Designing an antibody Fv against a tRNA-binding domain-containing protein

This site on a tRNA-binding domain-containing protein poses a mixed chemical problem. It is mostly beta strand, with small hydrophobic residues and glycines lying among acidic and basic side chains, so a binder has to cover nonpolar surface while compensating the polar groups it takes out of water. All structures and binding effects described here come from a structure prediction model, and none was measured in a laboratory.

Target sequence: MRVGVVADAQEFPEARRPAYRLWIDFGPLGVKRSSAQITHRYRPADLIGRSVVAVVNFPPKRIGPFVSEVLVLGAWNDAGEVILLHPDAPVAPGSKIG

Starting Fv: VH: QVQLQESGPGLVKPSETLSLTCTVSGFPVSGASWHWVRQAPGKGLEWLGVIYGRGPTTYNTPFTSRLTISVDTSKNQFSLKLSSVTAADTAVYYCARRRGGAFDHWGQGTLVTVSS VL: EIVLTQSPDFQSVTPKEKVTITCRASQSVEDDLHWYQQKPDQSPKLLIKHASELASGIPSRFSGSGSGTDFTLTINSLEAEDAATYYCQQSKSRPFTFGQGTKLEIK

Co-folded model of the target and the binder:
Amino acid sequence: MRVGVVADAQEFPEARRPAYRLWIDFGPLGVKRSSAQITHRYRPADLIGRSVVAVVNFPPKRIGPFVSEVLVLGAWNDAGEVILLHPDAPVAPGSKIG
Amino acid sequence: QVQLQESGPGLVKPSETLSLTCTVSGFPVSGASWHWVRQAPGKGLEWLGVIYGRGPTTYNTPFTSRLTISVDTSKNQFSLKLSSVTAADTAVYYCARRRGGAFDHWGQGTLVTVSS
Amino acid sequence: EIVLTQSPDFQSVTPKEKVTITCRASQSVEDDLHWYQQKPDQSPKLLIKHASELASGIPSRFSGSGSGTDFTLTINSLEAEDAATYYCQQSKSRPFTFGQGTKLEIK
């Protein structure tokens, strides 16, 4: 697992469930794509520059015209909405999770 | 409608610091990634670095020791400082917004000449 | 660093002809490849994003194709106003890089 910084976020109308297309900067590991079902609490503009935690050794998955390469991690609140995980303090993009 | 405009001195002496400001209107600077790109006369485009919304910066490798990009959310501006300039830093400097993965809005560009 | 190599560097073209410009990446950029037009003394203008998606306000004579390492910008029927330098740019990996440019001139 690695820390990434959201470089871009877009609507994903091709997805069967509400989701965003994310481009996530992992520093030396490059920019990787993710499909994330986080539309309840987040808007694309709120995501830019935000640190996230992702599984980066995830097998790539095609979702329509989009290839999802990493799994962005979150926790479910009582309403069933995803709340994103992030480091407590700033760390460099690509930092390992121990 | 989003507009970007570069401002700053057009002439900088060698060894001094090049300082530019990009003023953003029609969109909050905190809501996107903001980039500096330059173009030496008659040459191609060179990406310098980015500031992500209110967050981190990343610089192209040759510039990591000389380049600082910063943001001022109260003025809706972001800025570039490039220290220890030489004639090789003479270029048109563009600010640009990246949304949807591409540079969708560019400033008009400002020529900075490094000369004695 | 991902190097983008455009071909040709320069092309002199006749109006109404079909023009093809290629961009080759040194490693896969998937579809994170964008095309810009730059006219003399102007800033770059986004034409195509994500290999094939036409940007807002761009004439339909422009189209893009490709994925991975090989990409093409096509101008279906060249107009005089299309005389410009064209750049590809990848956003897959930092540093973001541009191709060296392809200059189109009117015969």

HC and LC mark the antibody's heavy and light chains, and residues with neither label belong to the target. Numbering is sequential along each chain. Each design is built on and compared with the best so far, called the reference.

With LC Ser93Tyr, predicted binding is much stronger. The serine in CDR-L3 only grazes Gly30, whereas the tyrosine lies against both Leu29 and Gly30. Glycine leaves the backbone exposed, and the gain probably comes from a side chain that can reach and cover this stretch. This design becomes the reference.

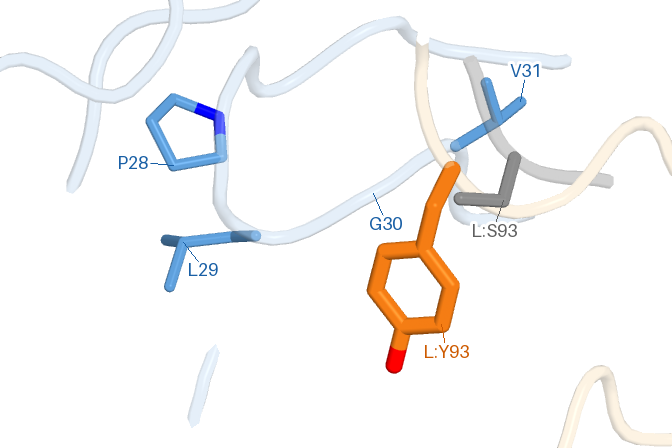
LC Ser93Tyr beside Pro28 through Val31, with the old side chain gray, the new one orange and target residues blue. Only one of the repeated predictions is pictured each time, with dashes for its possible hydrogen bonds; only those that persist from model to model count as bonds in the text.

HC Thr58Arg leaves predicted binding about the same. The threonine in CDR-H2 has no consistent contact, and the arginine reaches Pro93 in a target loop. That touch apparently adds little, and the mutation is not kept.

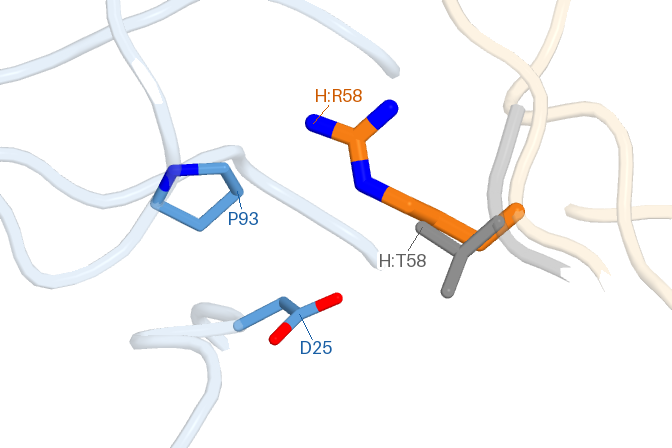
HC Thr58Arg with target Asp25 and Pro93.

LC Arg94Leu comes out behind in the prediction. This CDR-L3 arginine rests against Asp25 and forms a salt bridge with it, while leucine merely brushes Asp25 and Val31. The likely cost is that, in this background, the carboxylate is left without a positive partner. The reference stands.

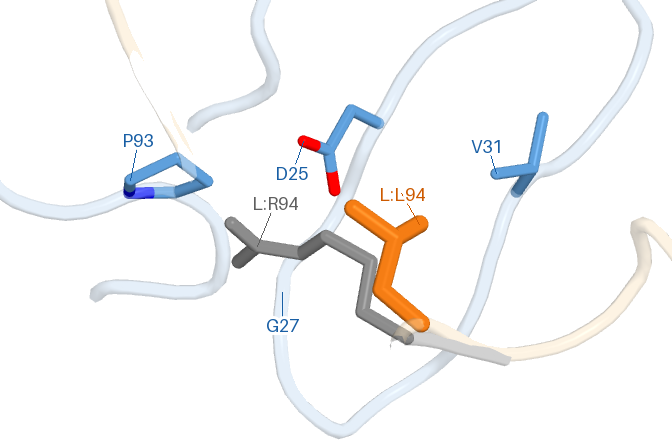
LC Arg94Leu near target Asp25, Gly27 and Val31.

LC Asp32Pro + LC Tyr93Arg is predicted to diminish binding sharply. The CDR-L1 aspartate lightly contacts Val31 and Arg33 in the reference, and proline loses both. The arginine trades the tyrosine's packing for hydrogen bonds to the backbone of Pro28 and Leu29. Proline removes a charge near Arg33 and may distort its loop, but this design alone cannot divide the blame. Neither mutation is kept.

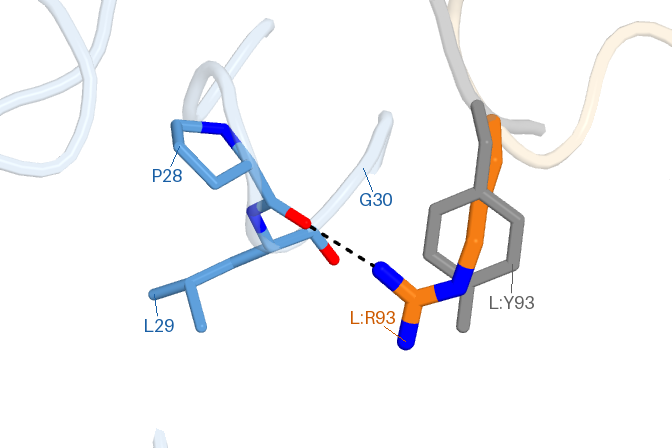
LC Tyr93Arg beside target Pro28, Leu29 and Gly30.

Predicted binding is far weaker with LC Lys92Tyr. The CDR-L3 lysine pairs backbone to backbone with Val31, also hydrogen bonds to that backbone through its side chain, and forms a salt bridge with Glu69, despite the nearby positive Lys32. The tyrosine design cannot be placed reliably on the target, so its contacts are unknown. Losing the charge and adding a rigid ring could both matter, and the lysine stays.

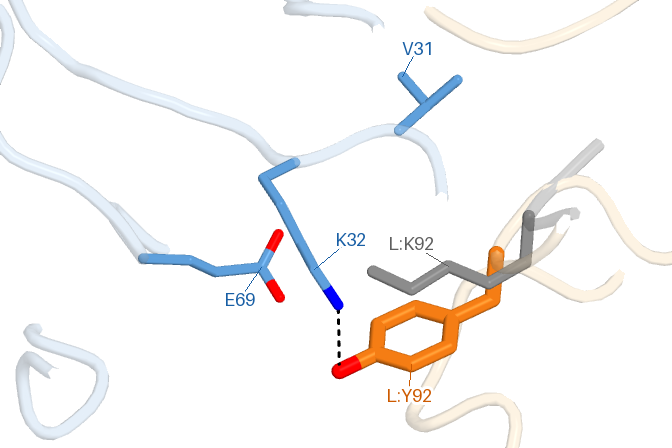
LC Lys92Tyr with target Val31, Lys32 and Glu69.

LC Tyr93Glu falls far behind in the prediction and is dropped. Glutamate gives up the packing on Leu29 and hardly meets Gly30. LC Lys92 also loses a hydrogen bond to the Val31 backbone, suggesting that the disturbance spreads along the loop. A new hydrogen bond from HC Thr58 to Asp25 evidently does not compensate.

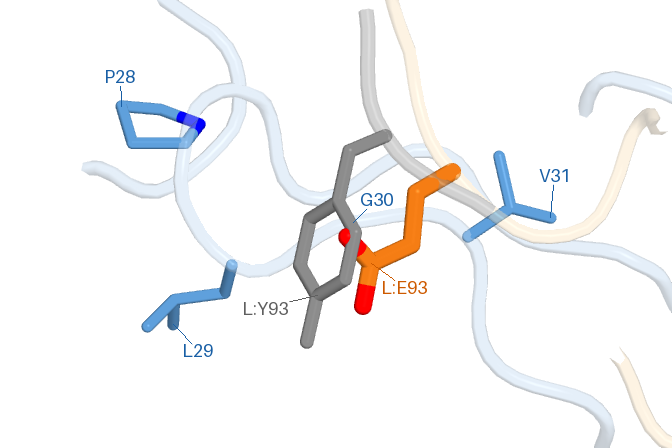
LC Tyr93Glu beside target Pro28 through Val31.

HC Tyr52Lys is predicted to be harmless, with no real gain. The CDR-H2 tyrosine covers Val5, Ala7 and Gly49 and hydrogen bonds to Asp25. Lysine still lies against Val5 and Ala7 and makes a salt bridge to Asp25, while HC Ser33 gains a hydrogen bond to the Ala7 backbone. Both side chains offer a nonpolar body with a polar tip, which may explain the tie. The reference keeps tyrosine.

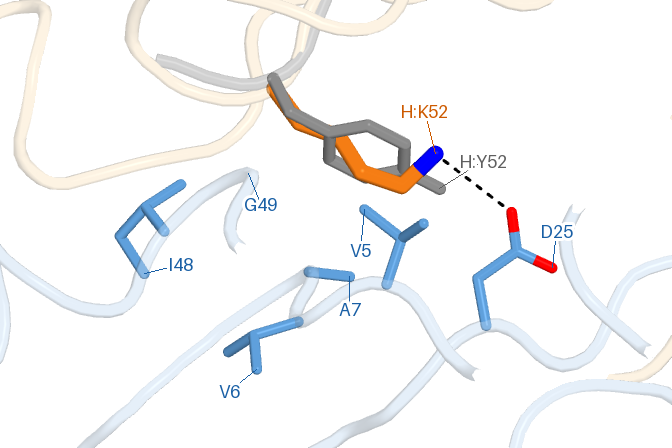
HC Tyr52Lys among target Val5, Ala7, Asp25 and Gly49.

For LC Lys92Val + LC Arg94Leu, predicted binding is much weaker. The pair removes the positive charges that meet Glu69 and Asp25, and the model finds no dependable binding arrangement. That agrees with the earlier losses at each position, although valine's own share is unknown. Both mutations are discarded.

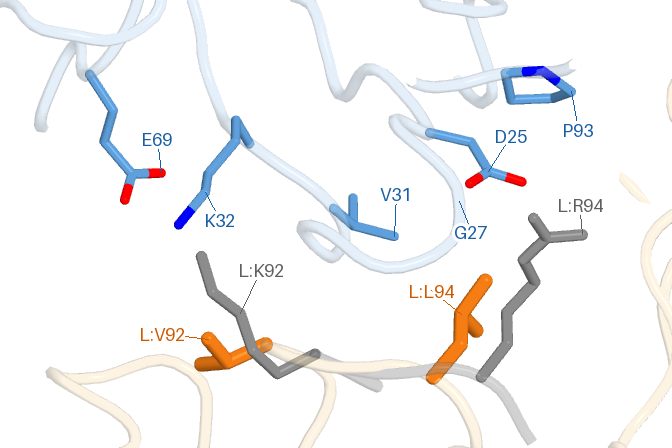
LC Lys92Val + LC Arg94Leu with target Asp25, Val31, Lys32 and Glu69.

HC Thr58Arg + HC Arg98Ser comes out ahead in the prediction. This time HC Arg58 forms a salt bridge with Asp25. In CDR-H3, an arginine that skims Ala7 becomes a serine that skims Asp8. HC Ser33 gains its hydrogen bond to the Ala7 backbone, and LC Phe96 loses its packing against Val31. Since HC Thr58Arg alone is neutral, the serine seems to help, either by itself or in combination, perhaps by letting the heavy chain settle differently. This design is the new reference.

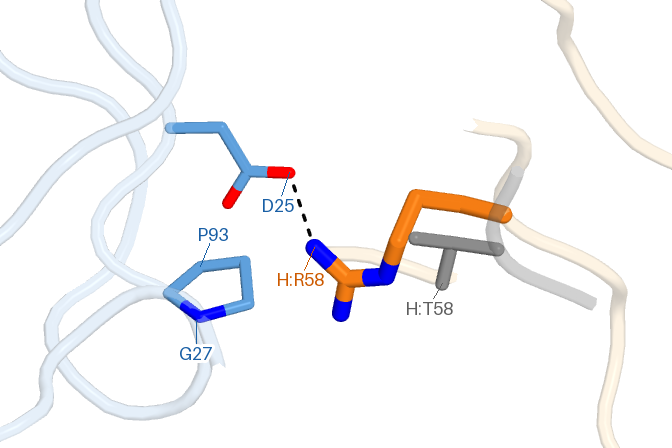
HC Thr58Arg near target Asp25, Gly27 and Pro93.

HC Gly53Leu + LC Asp31Gln is predicted to be harmful. The leucine in CDR-H2 makes only glancing contact with Ala45 and Ile48, while the glutamine in CDR-L1 forfeits a salt bridge to Arg33. HC Pro56 also comes away from Gly49. The lost charge pair, a shifted CDR-H2 or both could be responsible, and neither mutation is retained.

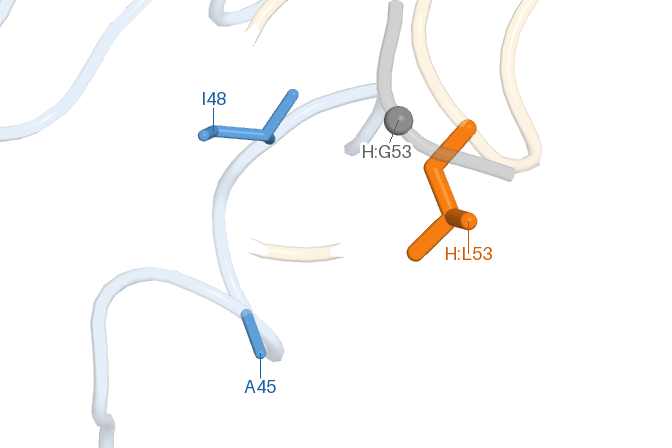
HC Gly53Leu with target Ala45 and Ile48.

HC Gly55Ile weakens predicted binding. Isoleucine sits more fully against Gly49 than the glycine does, but HC Pro56 loses Val5 and Gly49, and HC Arg58 loses its bridge to Asp25. A branched side chain probably reshapes CDR-H2 at its neighbours' expense, so the glycine remains.

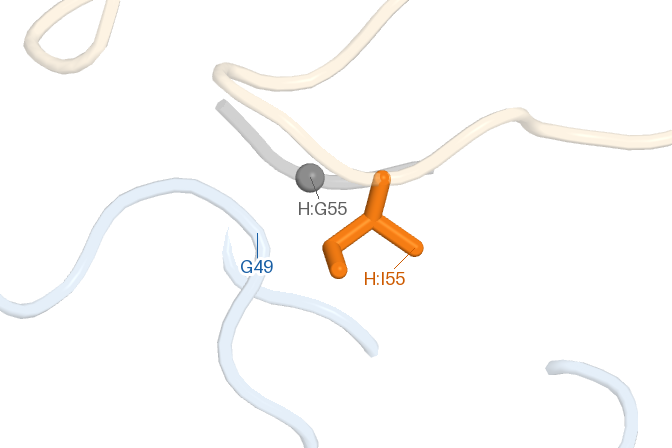
HC Gly55Ile beside target Gly49.

HC Pro56Val comes out level in the prediction. Valine covers Val5 and Gly49 as proline does, and HC Arg54 picks up contacts with Ile48 and Gly49. A compact nonpolar side chain seems sufficient at this CDR-H2 position. The reference is unchanged.

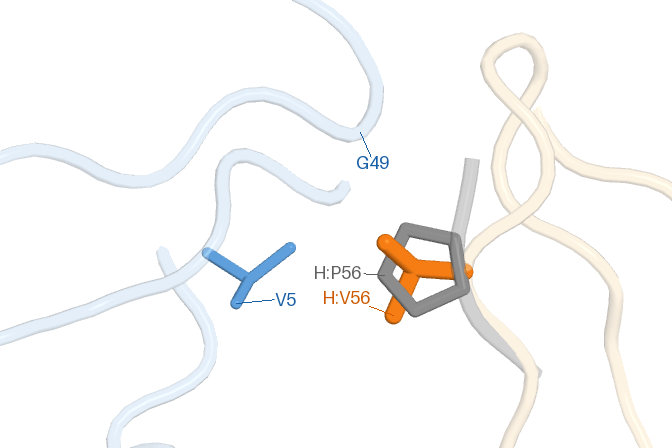
HC Pro56Val with target Val5 and Gly49.

LC Arg94Leu, made on the current reference, is predicted to boost binding. Here the arginine has no salt bridge and only brushes Ala7, Asp25 and Val31, and leucine touches the latter two just as lightly. The contacts show no new attraction to explain the gain. Plausibly, with HC Arg58 now serving Asp25, a second arginine is a spare charge that is costly to bury. The leucine joins the reference.

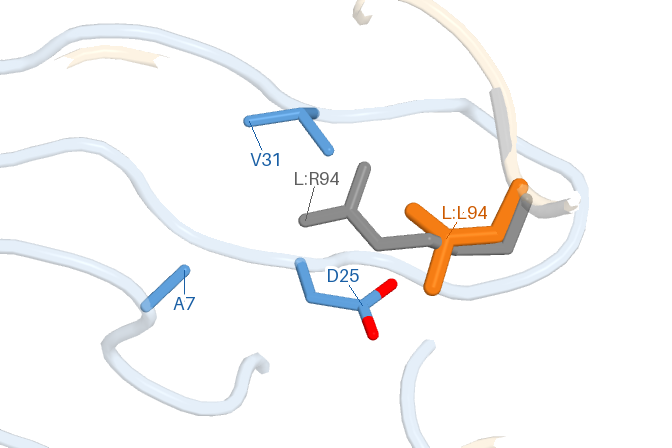
LC Arg94Leu near target Ala7, Asp25 and Val31.

LC Glu30Leu + LC Tyr93Arg makes little difference to predicted binding and is not adopted. Leucine removes a CDR-L1 negative charge close to Glu69, while arginine replaces the tyrosine's packing with a hydrogen bond to the Pro28 backbone. The effects may be small or may cancel. Arginine being tolerated here points to LC Asp32Pro as the larger problem in the earlier pair, though the backgrounds differ.

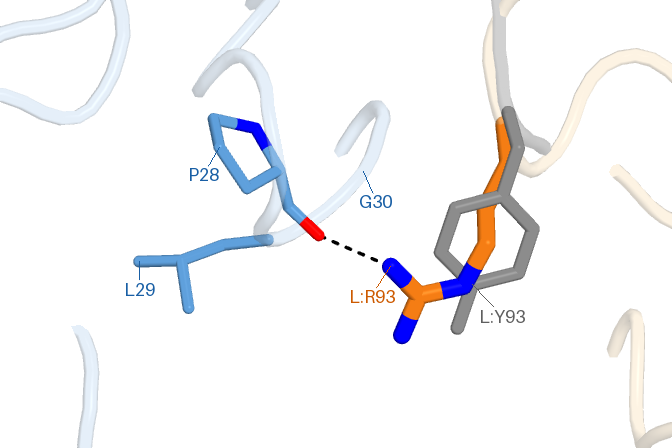
LC Tyr93Arg with target Pro28, Leu29 and Gly30.

Predicted binding drops with HC Arg99Gln + HC Gly100Tyr, both in CDR-H3. The tyrosine keeps the glycine's backbone hydrogen bond to Asp8, lies against Asp8, Gln10 and Trp23, and hydrogen bonds to Gln10. The glutamine, however, gives up the arginine's salt bridge to Asp8 and its contact with Gln10. Either the lost charge or the added bulk may outweigh the new contacts, and the pair is set aside.

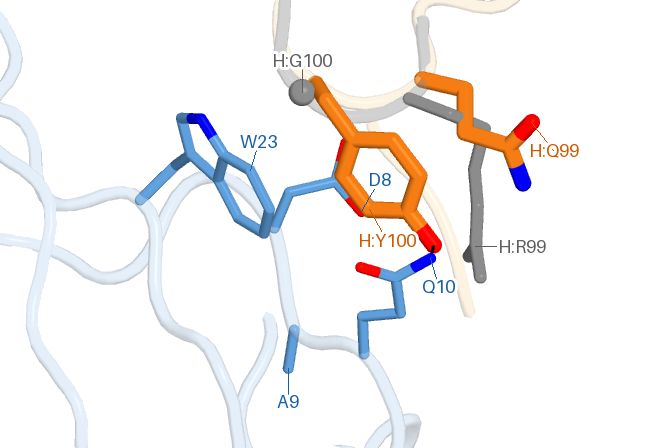
HC Arg99Gln + HC Gly100Tyr with target Asp8, Gln10 and Trp23.

LC Glu30His is neutral in the prediction. Histidine removes the like-charge pairing with Glu69 but scarcely touches it, which suggests that the repulsion is minor. The reference keeps glutamate.

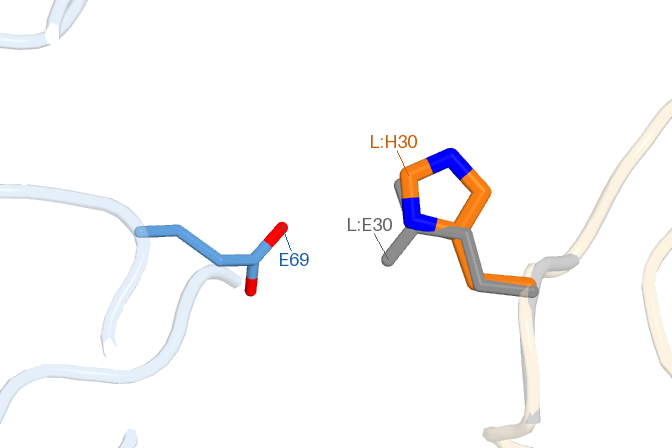
LC Glu30His beside target Glu69.

HC Ser33Leu + HC Gly100Tyr is predicted to be very harmful. Leucine in CDR-H1 rests on Ala7 but cannot make the serine's hydrogen bond to its backbone, while the tyrosine again engages Asp8, Gln10 and Trp23. Nearby, HC Tyr52 shifts its packing from Asp25 to Val6 and Gly49, HC Arg54 bonds to the Ile48 backbone, HC Pro56 leaves Val5, and HC Arg99 leaves Gln10. The added bulk may displace the heavy chain, but neither mutation is tested alone. Neither is kept.

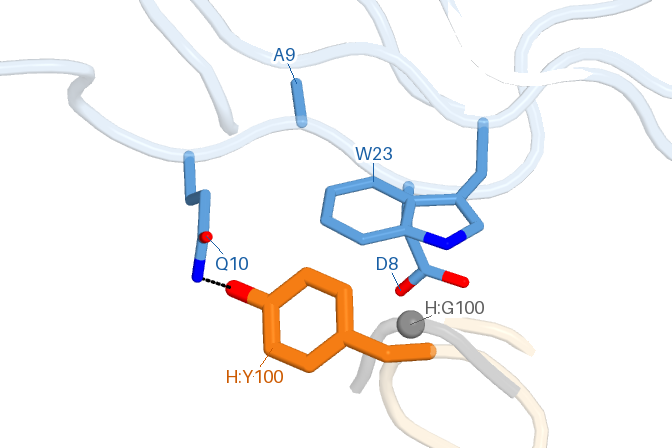
HC Gly100Tyr near target Asp8, Ala9, Gln10 and Trp23.

The best design overall is HC Thr58Arg + HC Arg98Ser + LC Ser93Tyr + LC Arg94Leu. Its predicted binding is much stronger than that of the starting Fv, and its interface is modelled with confidence.

Final sequence: VH: QVQLQESGPGLVKPSETLSLTCTVSGFPVSGASWHWVRQAPGKGLEWLGVIYGRGPTRYNTPFTSRLTISVDTSKNQFSLKLSSVTAADTAVYYCARSRGGAFDHWGQGTLVTVSS VL: EIVLTQSPDFQSVTPKEKVTITCRASQSVEDDLHWYQQKPDQSPKLLIKHASELASGIPSRFSGSGSGTDFTLTINSLEAEDAATYYCQQSKYLPFTFGQGTKLEIK

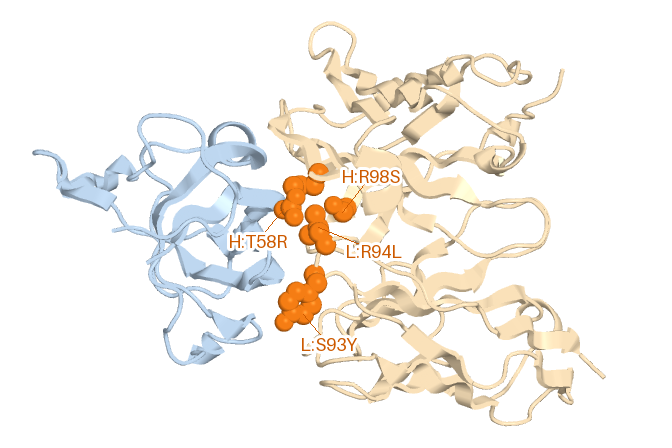
The whole final complex, with the target pale blue, the binder pale orange and side chains that differ from the start as orange spheres.

Against this target, the predictions favor a well-placed positive partner for each of the main acidic residues: LC Lys92 for Glu69, HC Arg58 for Asp25 and HC Arg99 for Asp8. Once Asp25 is paired from the heavy chain, leucine is preferred to arginine at LC 94. LC Asp31 and LC Asp32 answer Arg33, while LC Lys92, HC Ser33 and HC Gly100 hydrogen bond to Val31, Ala7 and Asp8, respectively.

For packing, the predictions favor a side chain at LC 93 that reaches the Pro28 to Gly30 stretch, with tyrosine best supported and serine and glutamate far behind. They accept tyrosine or lysine at HC 52, proline or valine at HC 56, and some variety at LC 30. They argue against replacing LC Lys92, stripping a target charge of its partner, and putting bulk at HC 55. Less certainly, because these appear only in pairs, they also disfavor proline at LC 32 and large side chains at HC 33, HC 53 and HC 100, even where those add contacts.